# A nanobody against an immunity protein 63 domain from Kingella

The target is an immunity protein 63 domain-containing protein from Kingella, and the sequence shown may be only one domain of it. The binder is a nanobody, a single antibody domain that meets its target mainly through three loops, CDR1, CDR2 and CDR3.

Target sequence: MFNFFRRPKILTFEQIRAETDRLRALIGAPDNVCPLLSSSFGDGSPFLRVVADGYIYANEERGHVYNERKTQDLDELLYWIMKDITFSMAVDYEVANRVPKTDFRRMLFAKDLELLGSLKPEWRERKQREYDAVLAQYPFNDEIGYKVA

Starting nanobody: QVQLQESGGGLVQAGGSLRLSCAASGRTFRNFVLGWFRQAPGKEREFVAAVVLGIGVTYYADSVKGRFTISRDNAKNTVFLQMNSLKPEDTAVYYCAGSQNILNGYGPEAYDYWGKGTQVTVSS

Predicted complex (target, then binder):
Amino acid sequence: MFNFFRRPKILTFEQIRAETDRLRALIGAPDNVCPLLSSSFGDGSPFLRVVADGYIYANEERGHVYNERKTQDLDELLYWIMKDITFSMAVDYEVANRVPKTDFRRMLFAKDLELLGSLKPEWRERKQREYDAVLAQYPFNDEIGYKVA
Amino acid sequence: QVQLQESGGGLVQAGGSLRLSCAASGRTFRNFVLGWFRQAPGKEREFVAAVVLGIGVTYYADSVKGRFTISRDNAKNTVFLQMNSLKPEDTAVYYCAGSQNILNGYGPEAYDYWGKGTQVTVSS
């Protein structure tokens, strides 16, 4: 039996931007929230480089590249991009709806999961596991007081 | 590696004010948290206030809300704690602390970097 195998097609930056624009529209992401960048501003904002054999997604601040990740899988790349957007939206939501005497992460995590889940249920499940791991180390603590933004 | 140095402690009368400073040297990132803890004699170290450097979001313990204000100077990697309406029960060593990630919460176990502390004494 002849097995077919092909490397995933690597999309152009503009094709990825078009897909992320579609996903942003589904969750109502404002244009100024984590825009997709093709080069570093040096301020820690993430940027995407499309290379011959994949996608590189990284942060750079003052000449230092960090969190550099590489993949050939479009779904993986889209998760990295969209989770930054949904997290930023969830931070804005928590600040605007802050509940006193409550761990801010309760609302932040819940909102982030809601946004990711509206895009793709598998992305919600993945983020849930990431947050579960954080909470295993750093459980919610409602006894630390909260402030006015 | 981040190193933290506090300054601005001292003796003040009840009802008075002090401003503490924390200078951070080394690399900090957008989600890096700088905050203040305090430890009174015979008590456990307790959270006071924090700010997320890149985002600017601030948090306060209930015991200081409305009296203390945390702020930052983006250009100098410096965080300030303005302490107004000081009470004798605010007497403590105040520690600047840093955490790599806002997701870890505000417990002292979430902070990886600590200053040496600065004494604040509020006399009645």
């Amino acid at each position: 039996m002849f097995n077919f195998f092909r490397r995933p097609k690597i999309l152009t930056f503009e094709q990825i931007r078009a897909e992320t624009d579609r996903l942003r529209a589904l969750i109502g992401a404002p244009d100024n929230v984590c825009p997709l960048l093709s080069s570093s501003f040096g301020d820690g904002s993430p940027f995407l480089r499309v290379v011959a054999d994949g996608y590189i997604y990284a942060n750079e601040e003052r000449g230092h590249v960090y969190n550099e990740r590489k993949t050939q899988d479009l779904d993986e790349l889209l998760y990295w991009i969209m989770k930054d957007i949904t997290f930023s939206m969830a931070v804005d939501y928590e600040v605007a709806n802050r509940v006193p005497k409550t761990d801010f992460r309760r609302m932040l995590f819940a909102k982030d999961l809601e946004l990711l889940g509206s895009l793709k249920p598998e992305w919600r499940e993945r983020k849930q596991r990431e947050y579960d791991a954080v909470l295993a180390q750093y459980p919610f603590n409602d006894e630390i007081g909260y402030k006015v933004a | 590696q981040v190193q933290l140095q506090e300054s601005g402690g001292g003796l003040v009368q009840a009802g008075g004010s002090l401003r503490l400073s924390c200078a951070a040297s080394g690399r900090t990132f957008r989600n890096f948290v700088l905050g203040w803890f305090r430890q009174a004699p015979g008590k456990e170290r307790e959270f006071v206030a924090a700010v997320v450097l890149g985002i600017g979001v601030t948090y306060y313990a209930d015991s200081v809300k409305g009296r203390f204000t945390i702020s930052r100077d983006n250009a100098k990697n410096t965080v300030f704690l303005q302490m107004n309406s000081l009470k004798p029960e605010d007497t403590a060593v105040y520690y600047c602390a840093g955490s790599q990630n806002i997701l870890n919460g505000y417990g002292p176990e979430a902070y990886d970097y600590w200053g040496k502390g600065t004494q604040v004494t509020v006399s009645s």

## The binding site

Both chains are numbered sequentially from the first residue shown, so the nanobody numbers follow no antibody scheme. All structures and outcomes described here are computed, and none has been measured in an experiment.

In the modelled starting complex, the centre of the site is greasy. CDR3 residues Ile102 and Leu103 of the nanobody lie against target residues Phe87, Phe104, Phe109 and Tyr131, and the backbone of Leu103 hydrogen-bonds to target Arg105. Nanobody Tyr106 reaches target Phe104 and Ile144, while Asn104, Glu109 and Ala110 gather around target Tyr138. From CDR2, Val57 covers target Val91 and Val95, and Tyr59 lies on target Arg98 and Phe104. CDR1 supplies Arg27, which hydrogen-bonds to target His64, and Phe29, which rests on target Tyr66.

Each mutant below is built on the current lead, the best design so far, and is compared with it.

## CDR2 and CDR3 around Phe104

The first mutant combines V57P, Y59L and L103F. Relative to the current lead, here the starting design, its predicted binding deteriorates badly, and the lead stays. Val57, Tyr59 and Leu103 all have contacts to lose, and the model finds no reliable placement for the mutant, so its new contacts cannot be read. One plausible factor is that leucine at 59 lacks the aromatic ring that covers Arg98 and Phe104 of the target, but the three mutations cannot be separated.

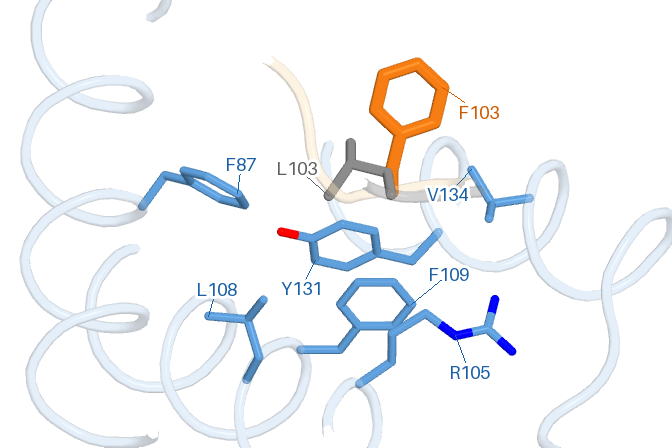
The L103F mutation, with the old side chain in gray, the new one in orange and target residues, including Phe87, Phe109 and Tyr131, in blue. Only one of the repeated predictions is pictured each time, with dashes for its possible hydrogen bonds; some don't hold up in repeat predictions, and the text doesn't count them.

The next mutant carries T28G, F29L, L103T and N104R. Its predicted affinity far exceeds that of the starting design, and it becomes the current lead. Thr28 makes only slight contact with target Glu61, whereas Gly28 forms a backbone hydrogen bond to it. Leu29 also gains a backbone hydrogen bond to Glu61, in place of Phe29's contact with Tyr66. Thr103 gives up Tyr131 but keeps Phe87, Phe109 and the backbone bond to Arg105. Arg104 covers Tyr138 as Asn104 does, perhaps more fully because its side chain is longer. Nanobody Arg30 also reaches target Ser45. The credit belongs to the group.

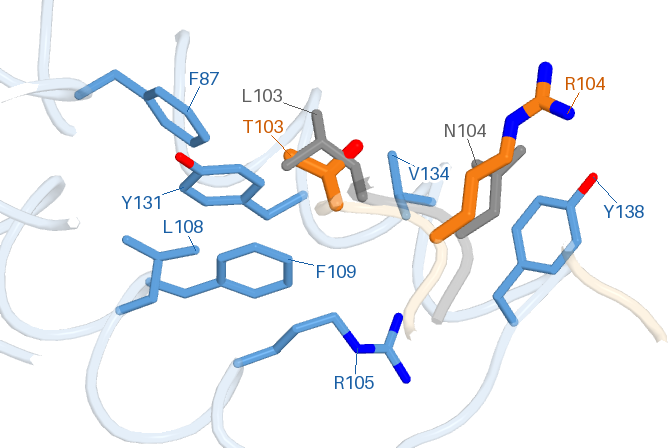
The L103T and N104R mutations, near target residues Phe87, Phe109 and Tyr138.

Y59D and I102G come together in the following mutant. They are thought to leave the binder far less able to bind the target, and the current lead is kept. In the lead, Tyr59 lies on Arg98 and Phe104 of the target, and Ile102 fits against Phe87, Phe104 and Leu108. The mutant has no dependable predicted pose. Glycine has no side chain with which to fill the greasy space at 102, which may contribute.

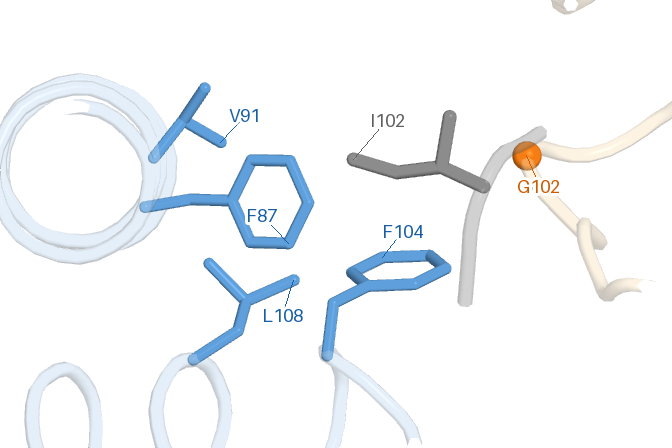
The I102G mutation, with the variant laid onto the earlier design's pose, near target residues Phe87, Val91, Phe104 and Leu108.

The same loop then receives I102F, R104K and G105P. Predicted binding again deteriorates severely against the current lead, which is retained. Before the change, Ile102 sits among Phe87, Phe104 and Leu108, Arg104 covers Tyr138, and Gly105 lightly meets Phe104 and Arg105, all on the target. Afterwards no trustworthy pose emerges. Proline is far more rigid than glycine and may disturb the loop at 105, though the other two mutations could matter as much.

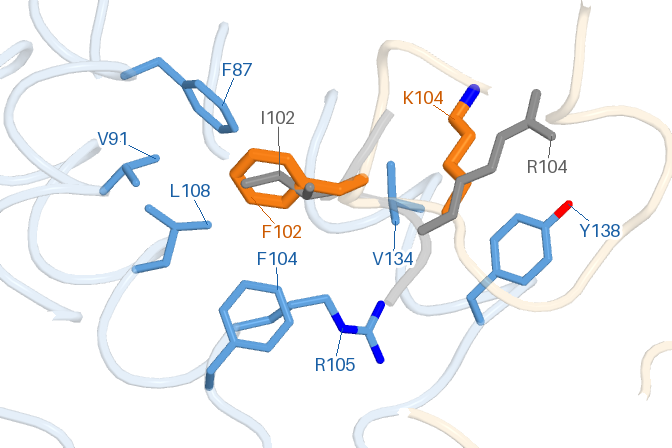
The I102F and R104K mutations, near target residues Phe87, Phe104 and Tyr138.

## CDR1 and the far end of CDR3

L29H and A110Y form the next mutant. Its predicted affinity trails that of the current lead by a wide margin, so the lead is unchanged. His29 rests on target Tyr66 but loses the backbone hydrogen bond that Leu29 makes to Glu61. Tyr110 keeps Ala110's contact with Tyr138. Elsewhere, nanobody Arg27 no longer lies against His64, and Arg30 leaves Gly44 and Ser45. Tyrosine is much larger than alanine, so crowding at 110 is possible, but the pair is not resolved.

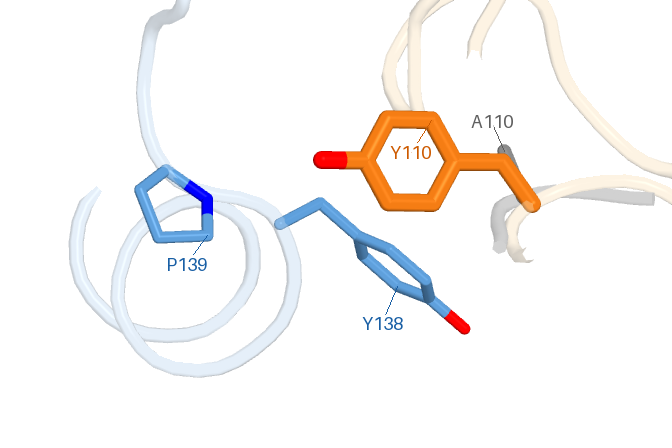
The A110Y mutation, near target residues Tyr138 and Pro139.

R27H and E109W are tested together. This mutant is expected to be about as able to bind the target as the current lead, which therefore stays in place. His27 still lies on target His64 but drops the hydrogen bond made by Arg27. Trp109 covers Tyr138, which Glu109 meets only lightly. The larger aromatic surface at 109 may offset the lost hydrogen bond at 27.

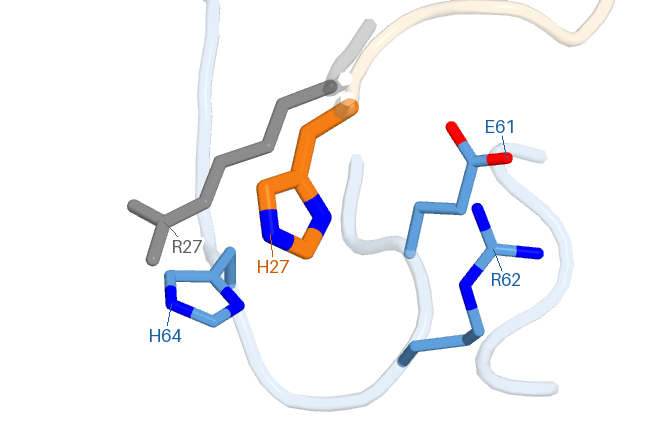
The R27H mutation, near target residues Glu61, Arg62 and His64.

## From CDR2 across to Tyr138

A further mutant pairs I55T with R104T. Relative to the current lead, predicted binding deteriorates, and the mutant is set aside. Ile55 has a marginal contact with target Val91, and Thr55 has none that lasts. Thr104 still touches Tyr138, and nanobody Asp62 gains a contact with target Tyr146. Threonine is shorter than arginine and uncharged, so it probably covers Tyr138 less well, although I55T may share the blame.

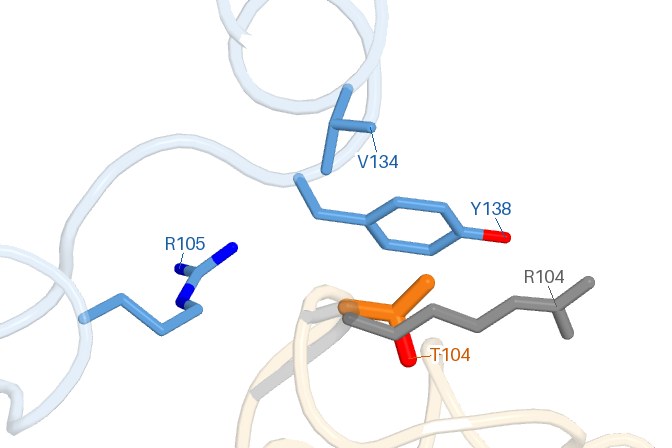
The R104T mutation, near target residues Arg105, Val134 and Tyr138.

Four mutations follow at once: I55L, Y59D, I102F and Y106T. The predicted affinity falls far short of that of the current lead, which remains the reference. Leu55 meets Val91 as lightly as Ile55 does, and Phe102 keeps the contacts of Ile102. Asp59 forms a salt bridge with target Arg98 but abandons Phe104. Thr106 retains only a trace of Tyr106's contact with Phe104 and loses Ile144. Arg30 also loses its hydrogen bond to Ser45. The new salt bridge seems unable to repay the loss of two aromatic side chains.

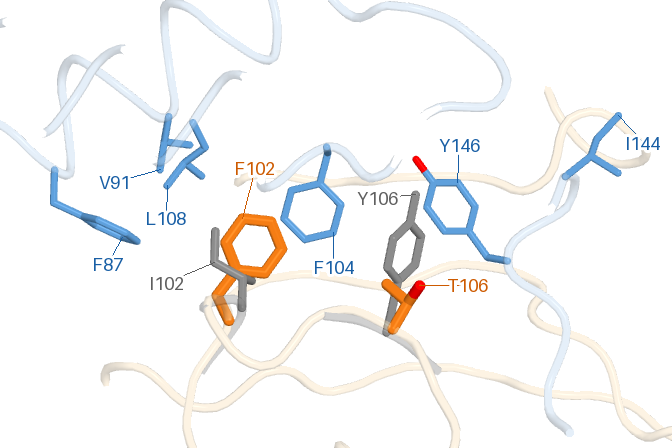
The I102F and Y106T mutations, near target residues Phe87, Phe104 and Ile144.

## CDR1 beside Glu61 and Ser45

The next mutant places L29Y beside R30L. It is thought to be less able to bind the target than the current lead, and it is not carried forward. Tyr29 lies on target Tyr66 but gives up Leu29's backbone hydrogen bond to Glu61. Arg30 hydrogen-bonds to Ser45 and to the backbone of Gly44, whereas Leu30 rests against target Asp84, and the whole pose shifts. Leucine's side chain cannot form hydrogen bonds, which plausibly weakens this edge.

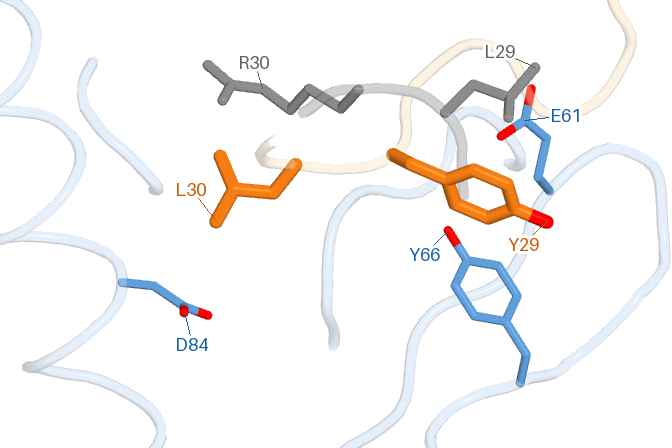
The R30L and L29Y mutations, with the old binder laid onto the new pose, near target residues Glu61, Tyr66 and Asp84.

L29K is then joined with R104W. Predicted binding is worse than for the current lead, and the lead holds. Lys29 has no lasting contact with the target, so the backbone bond to Glu61 disappears, and Arg30 loses both its hydrogen bond to Ser45 and its packing there. Trp104 still covers Tyr138. Because the visible losses lie in CDR1, that loop may account for much of the decline, but R104W also removes a positive charge.

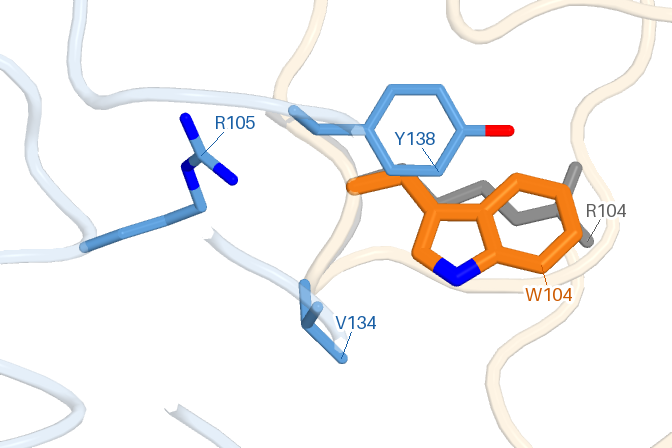
The R104W mutation, near target residues Arg105, Val134 and Tyr138.

L29G, I102V and T103L make up another mutant. Its predicted affinity is far below that of the current lead, which continues unchanged. Gly29 has no steady contact, and Arg30 loses its packing on Gly44 and all its contact with Ser45. Val102 touches Phe104 but no longer Phe87 or Leu108. Leu103 gains Tyr131 while keeping Thr103's contacts, and nanobody Asn74 gains a backbone hydrogen bond to target Arg62. These gains do not make up for the losses; valine, being smaller than isoleucine, may simply fill the site less well.

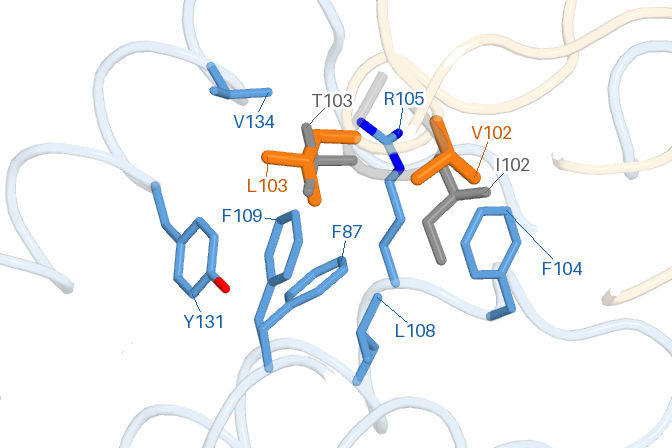
The T103L and I102V mutations, near target residues Phe87, Phe104, Phe109 and Tyr131.

## Positions 103 and 106 with their neighbours

One mutant spreads G28T, I55F, T103L and Y106F over all three loops. It is predicted to bind about as well as the current lead, and the lead is kept. Thr28 replaces Gly28's backbone hydrogen bond with faint contacts to Glu61 and Arg62, while Leu29 gains Tyr66. Phe55 has no steady contact. Leu103 preserves everything Thr103 does. Phe106 keeps Phe104 but loses Ile144, and Arg30 leaves Ser45. Phenylalanine retains the aromatic ring of tyrosine, which may be why the change at 106 is tolerated here.

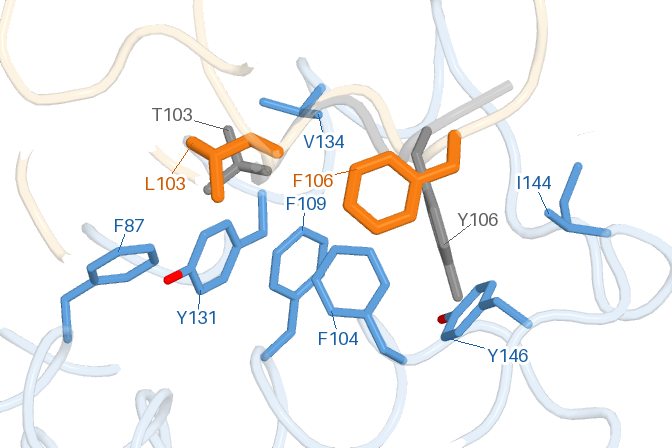
The T103L and Y106F mutations, near target residues Phe87, Phe104, Phe109 and Ile144.

N31R, N101D and Y106L are combined next. The predicted affinity exceeds that of the current lead, and this mutant takes its place. Asn31 has no steady contact, whereas Arg31 forms a salt bridge with target Asp84 and lies on Phe87. Neither Asn101 nor Asp101 touches the target steadily. Leu106 keeps Phe104 but not Ile144, and Ile55 gains Phe87. The pairing of opposite charges at Arg31 and Asp84 is a likely contributor, though no mutant isolates it.

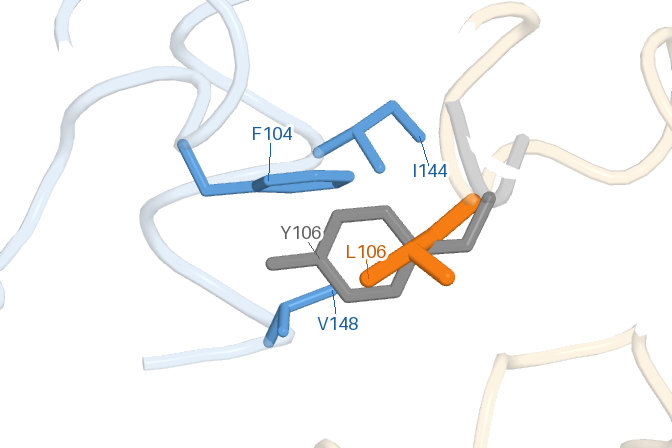
The Y106L mutation, near target residues Phe104, Ile144 and Val148.

T103P, G105S and E109R are then introduced together. The resulting mutant is thought to be far less able to bind the target, and the current lead stands. Thr103 contacts Phe87 and Phe109 and makes a backbone hydrogen bond to Arg105, while Gly105 and Glu109 have only light contacts. No credible pose is found for the mutant. Proline stiffens the chain just where that backbone bond forms, which is one possible cause among three.

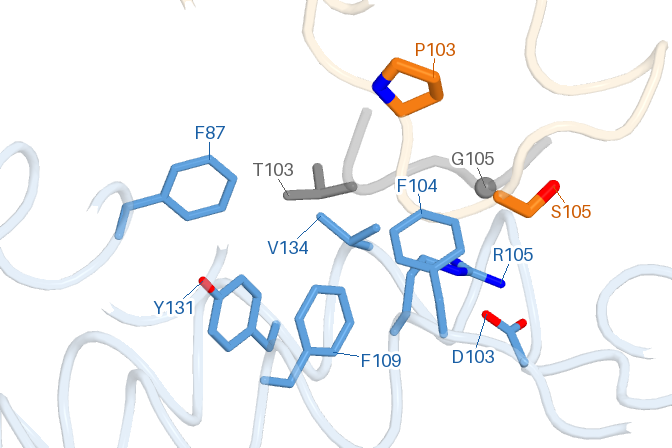
The T103P and G105S mutations, with the variant laid onto the earlier design's pose, near target residues Phe87, Arg105 and Phe109.

## Lys28 and Trp53

The next pair is G28K and L53W. Relative to the current lead, predicted binding improves, and the mutant becomes the new lead. Lys28 loses Gly28's backbone hydrogen bond and only grazes Glu61, although its positive charge suits that acidic residue. Leu29 exchanges its own backbone bond to Glu61 for contact with Tyr66, Val57 gains Val95, and Arg30 leaves Gly44. Neither Leu53 nor Trp53 touches the target steadily, so the contacts do not explain what Trp53 adds.

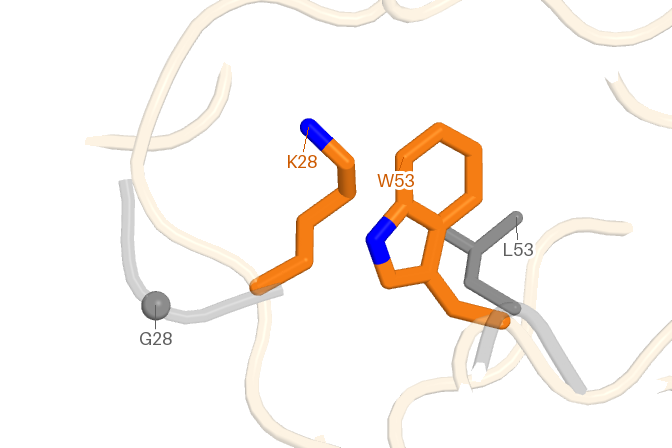
The G28K and L53W mutations, with the old binder laid onto the new pose; no target residue is close enough to be drawn.

## The turn of CDR3 and the edge of CDR2

W53L, T103L, L106F and G107P form another mutant. Its predicted affinity trails that of the current lead by a large margin, and the lead is retained. Leu53, like Trp53, has no steady contact. Leu103 gains Tyr131, Phe106 gains Ile144, and Ala110 gains Tyr138, while Ile102 loses Phe87. Pro107 has slight contacts with Tyr138 and Ile144. The contacts as a whole do not explain so large a drop; the rigidity of proline at 107 is one possibility.

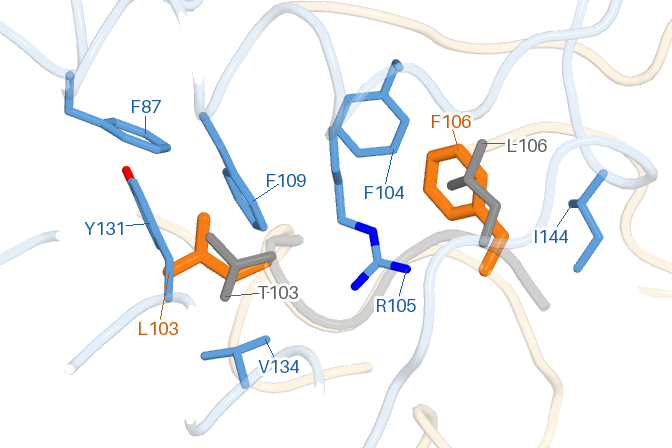
The T103L and L106F mutations, near target residues Phe87, Phe104, Tyr131 and Ile144.

Y59S and G107Y are the final pair. They are thought to leave the binder far less able to bind the target, and the current lead is kept. Tyr59 covers Arg98, Phe104 and Tyr146, but Ser59 only grazes Ile144 and Gly145. Tyr107 lies on Tyr138 and Pro139 and hydrogen-bonds to the backbone of Pro139. The pose shifts: Arg27 now meets Glu61 and Tyr66, and Lys28 meets Asp43, while Leu29 loses Tyr66 and Val57 loses Val91 and Val95. Serine is probably too small to replace the tyrosine.

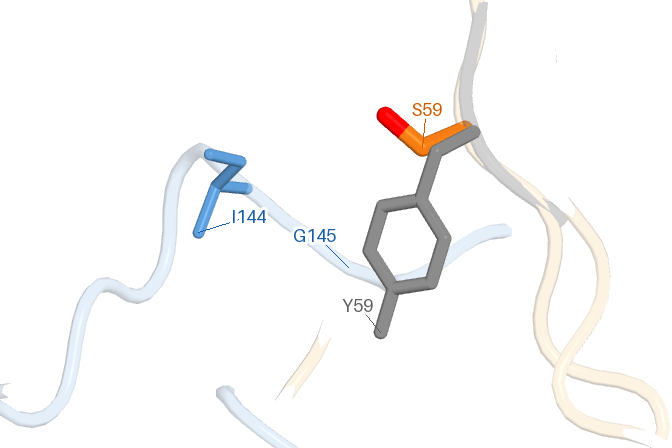
The Y59S mutation, with the old binder laid onto the new pose, near target residues Ile144 and Gly145.

## The final complex

The overall best design is the mutant that introduces G28K and L53W. It is predicted to bind far better than the starting design, from which it differs by T28K, F29L, N31R, L53W, N101D, L103T, N104R and Y106L.

Final nanobody: QVQLQESGGGLVQAGGSLRLSCAASGRKLRRFVLGWFRQAPGKEREFVAAVVWGIGVTYYADSVKGRFTISRDNAKNTVFLQMNSLKPEDTAVYYCAGSQDITRGLGPEAYDYWGKGTQVTVSS

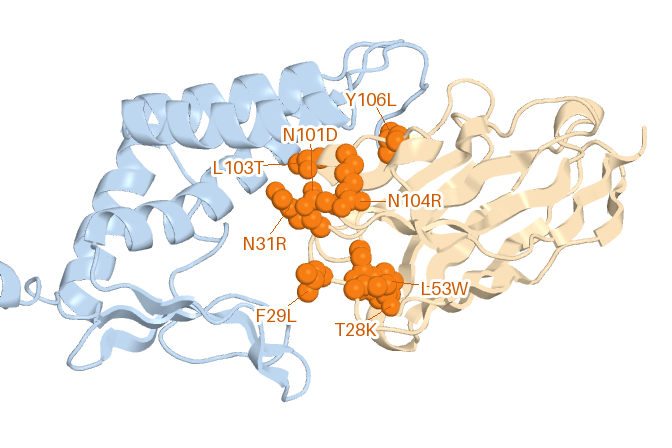
The whole final complex, with the target in pale blue, the binder in pale orange and the side chains that differ from the start as orange spheres.

## What this target wants from a binder

The predictions favor a greasy, well-fitted centre. Position 102 suits isoleucine: glycine, valine and phenylalanine there all appear in much poorer mutants, though always with other mutations. Position 59 favors tyrosine, which covers Arg98 and Phe104; leucine, aspartate and serine all accompany large predicted losses. Val57 supports this centre through Val91 and Val95.

Position 103 needs a modest side chain and a backbone free to bond to Arg105. Threonine serves in the final design and leucine can be tolerated, while phenylalanine and proline occur only in failing combinations. At 104, arginine is favored against Tyr138, and lysine, threonine and tryptophan all come with losses. Position 106 accepts leucine and, in one setting, phenylalanine, whereas threonine keeps little contact. Glycine looks safest at 105 and 107, where every replacement tried belongs to a much poorer mutant.

In CDR1, leucine at 29 is favored over histidine, tyrosine, lysine and glycine, again with doubt because other mutations are always present. Positive charge suits the acidic surroundings of Glu61 and Asp84, as Lys28 and Arg31 suggest, yet in the final model Arg31 is seen resting on Phe87 rather than in a salt bridge. Trp53 belongs to the best design without a contact to explain it. The predictions advise against proline in the contacting loops, small or acidic residues at 59, and trading buried greasy contact for a single new polar one.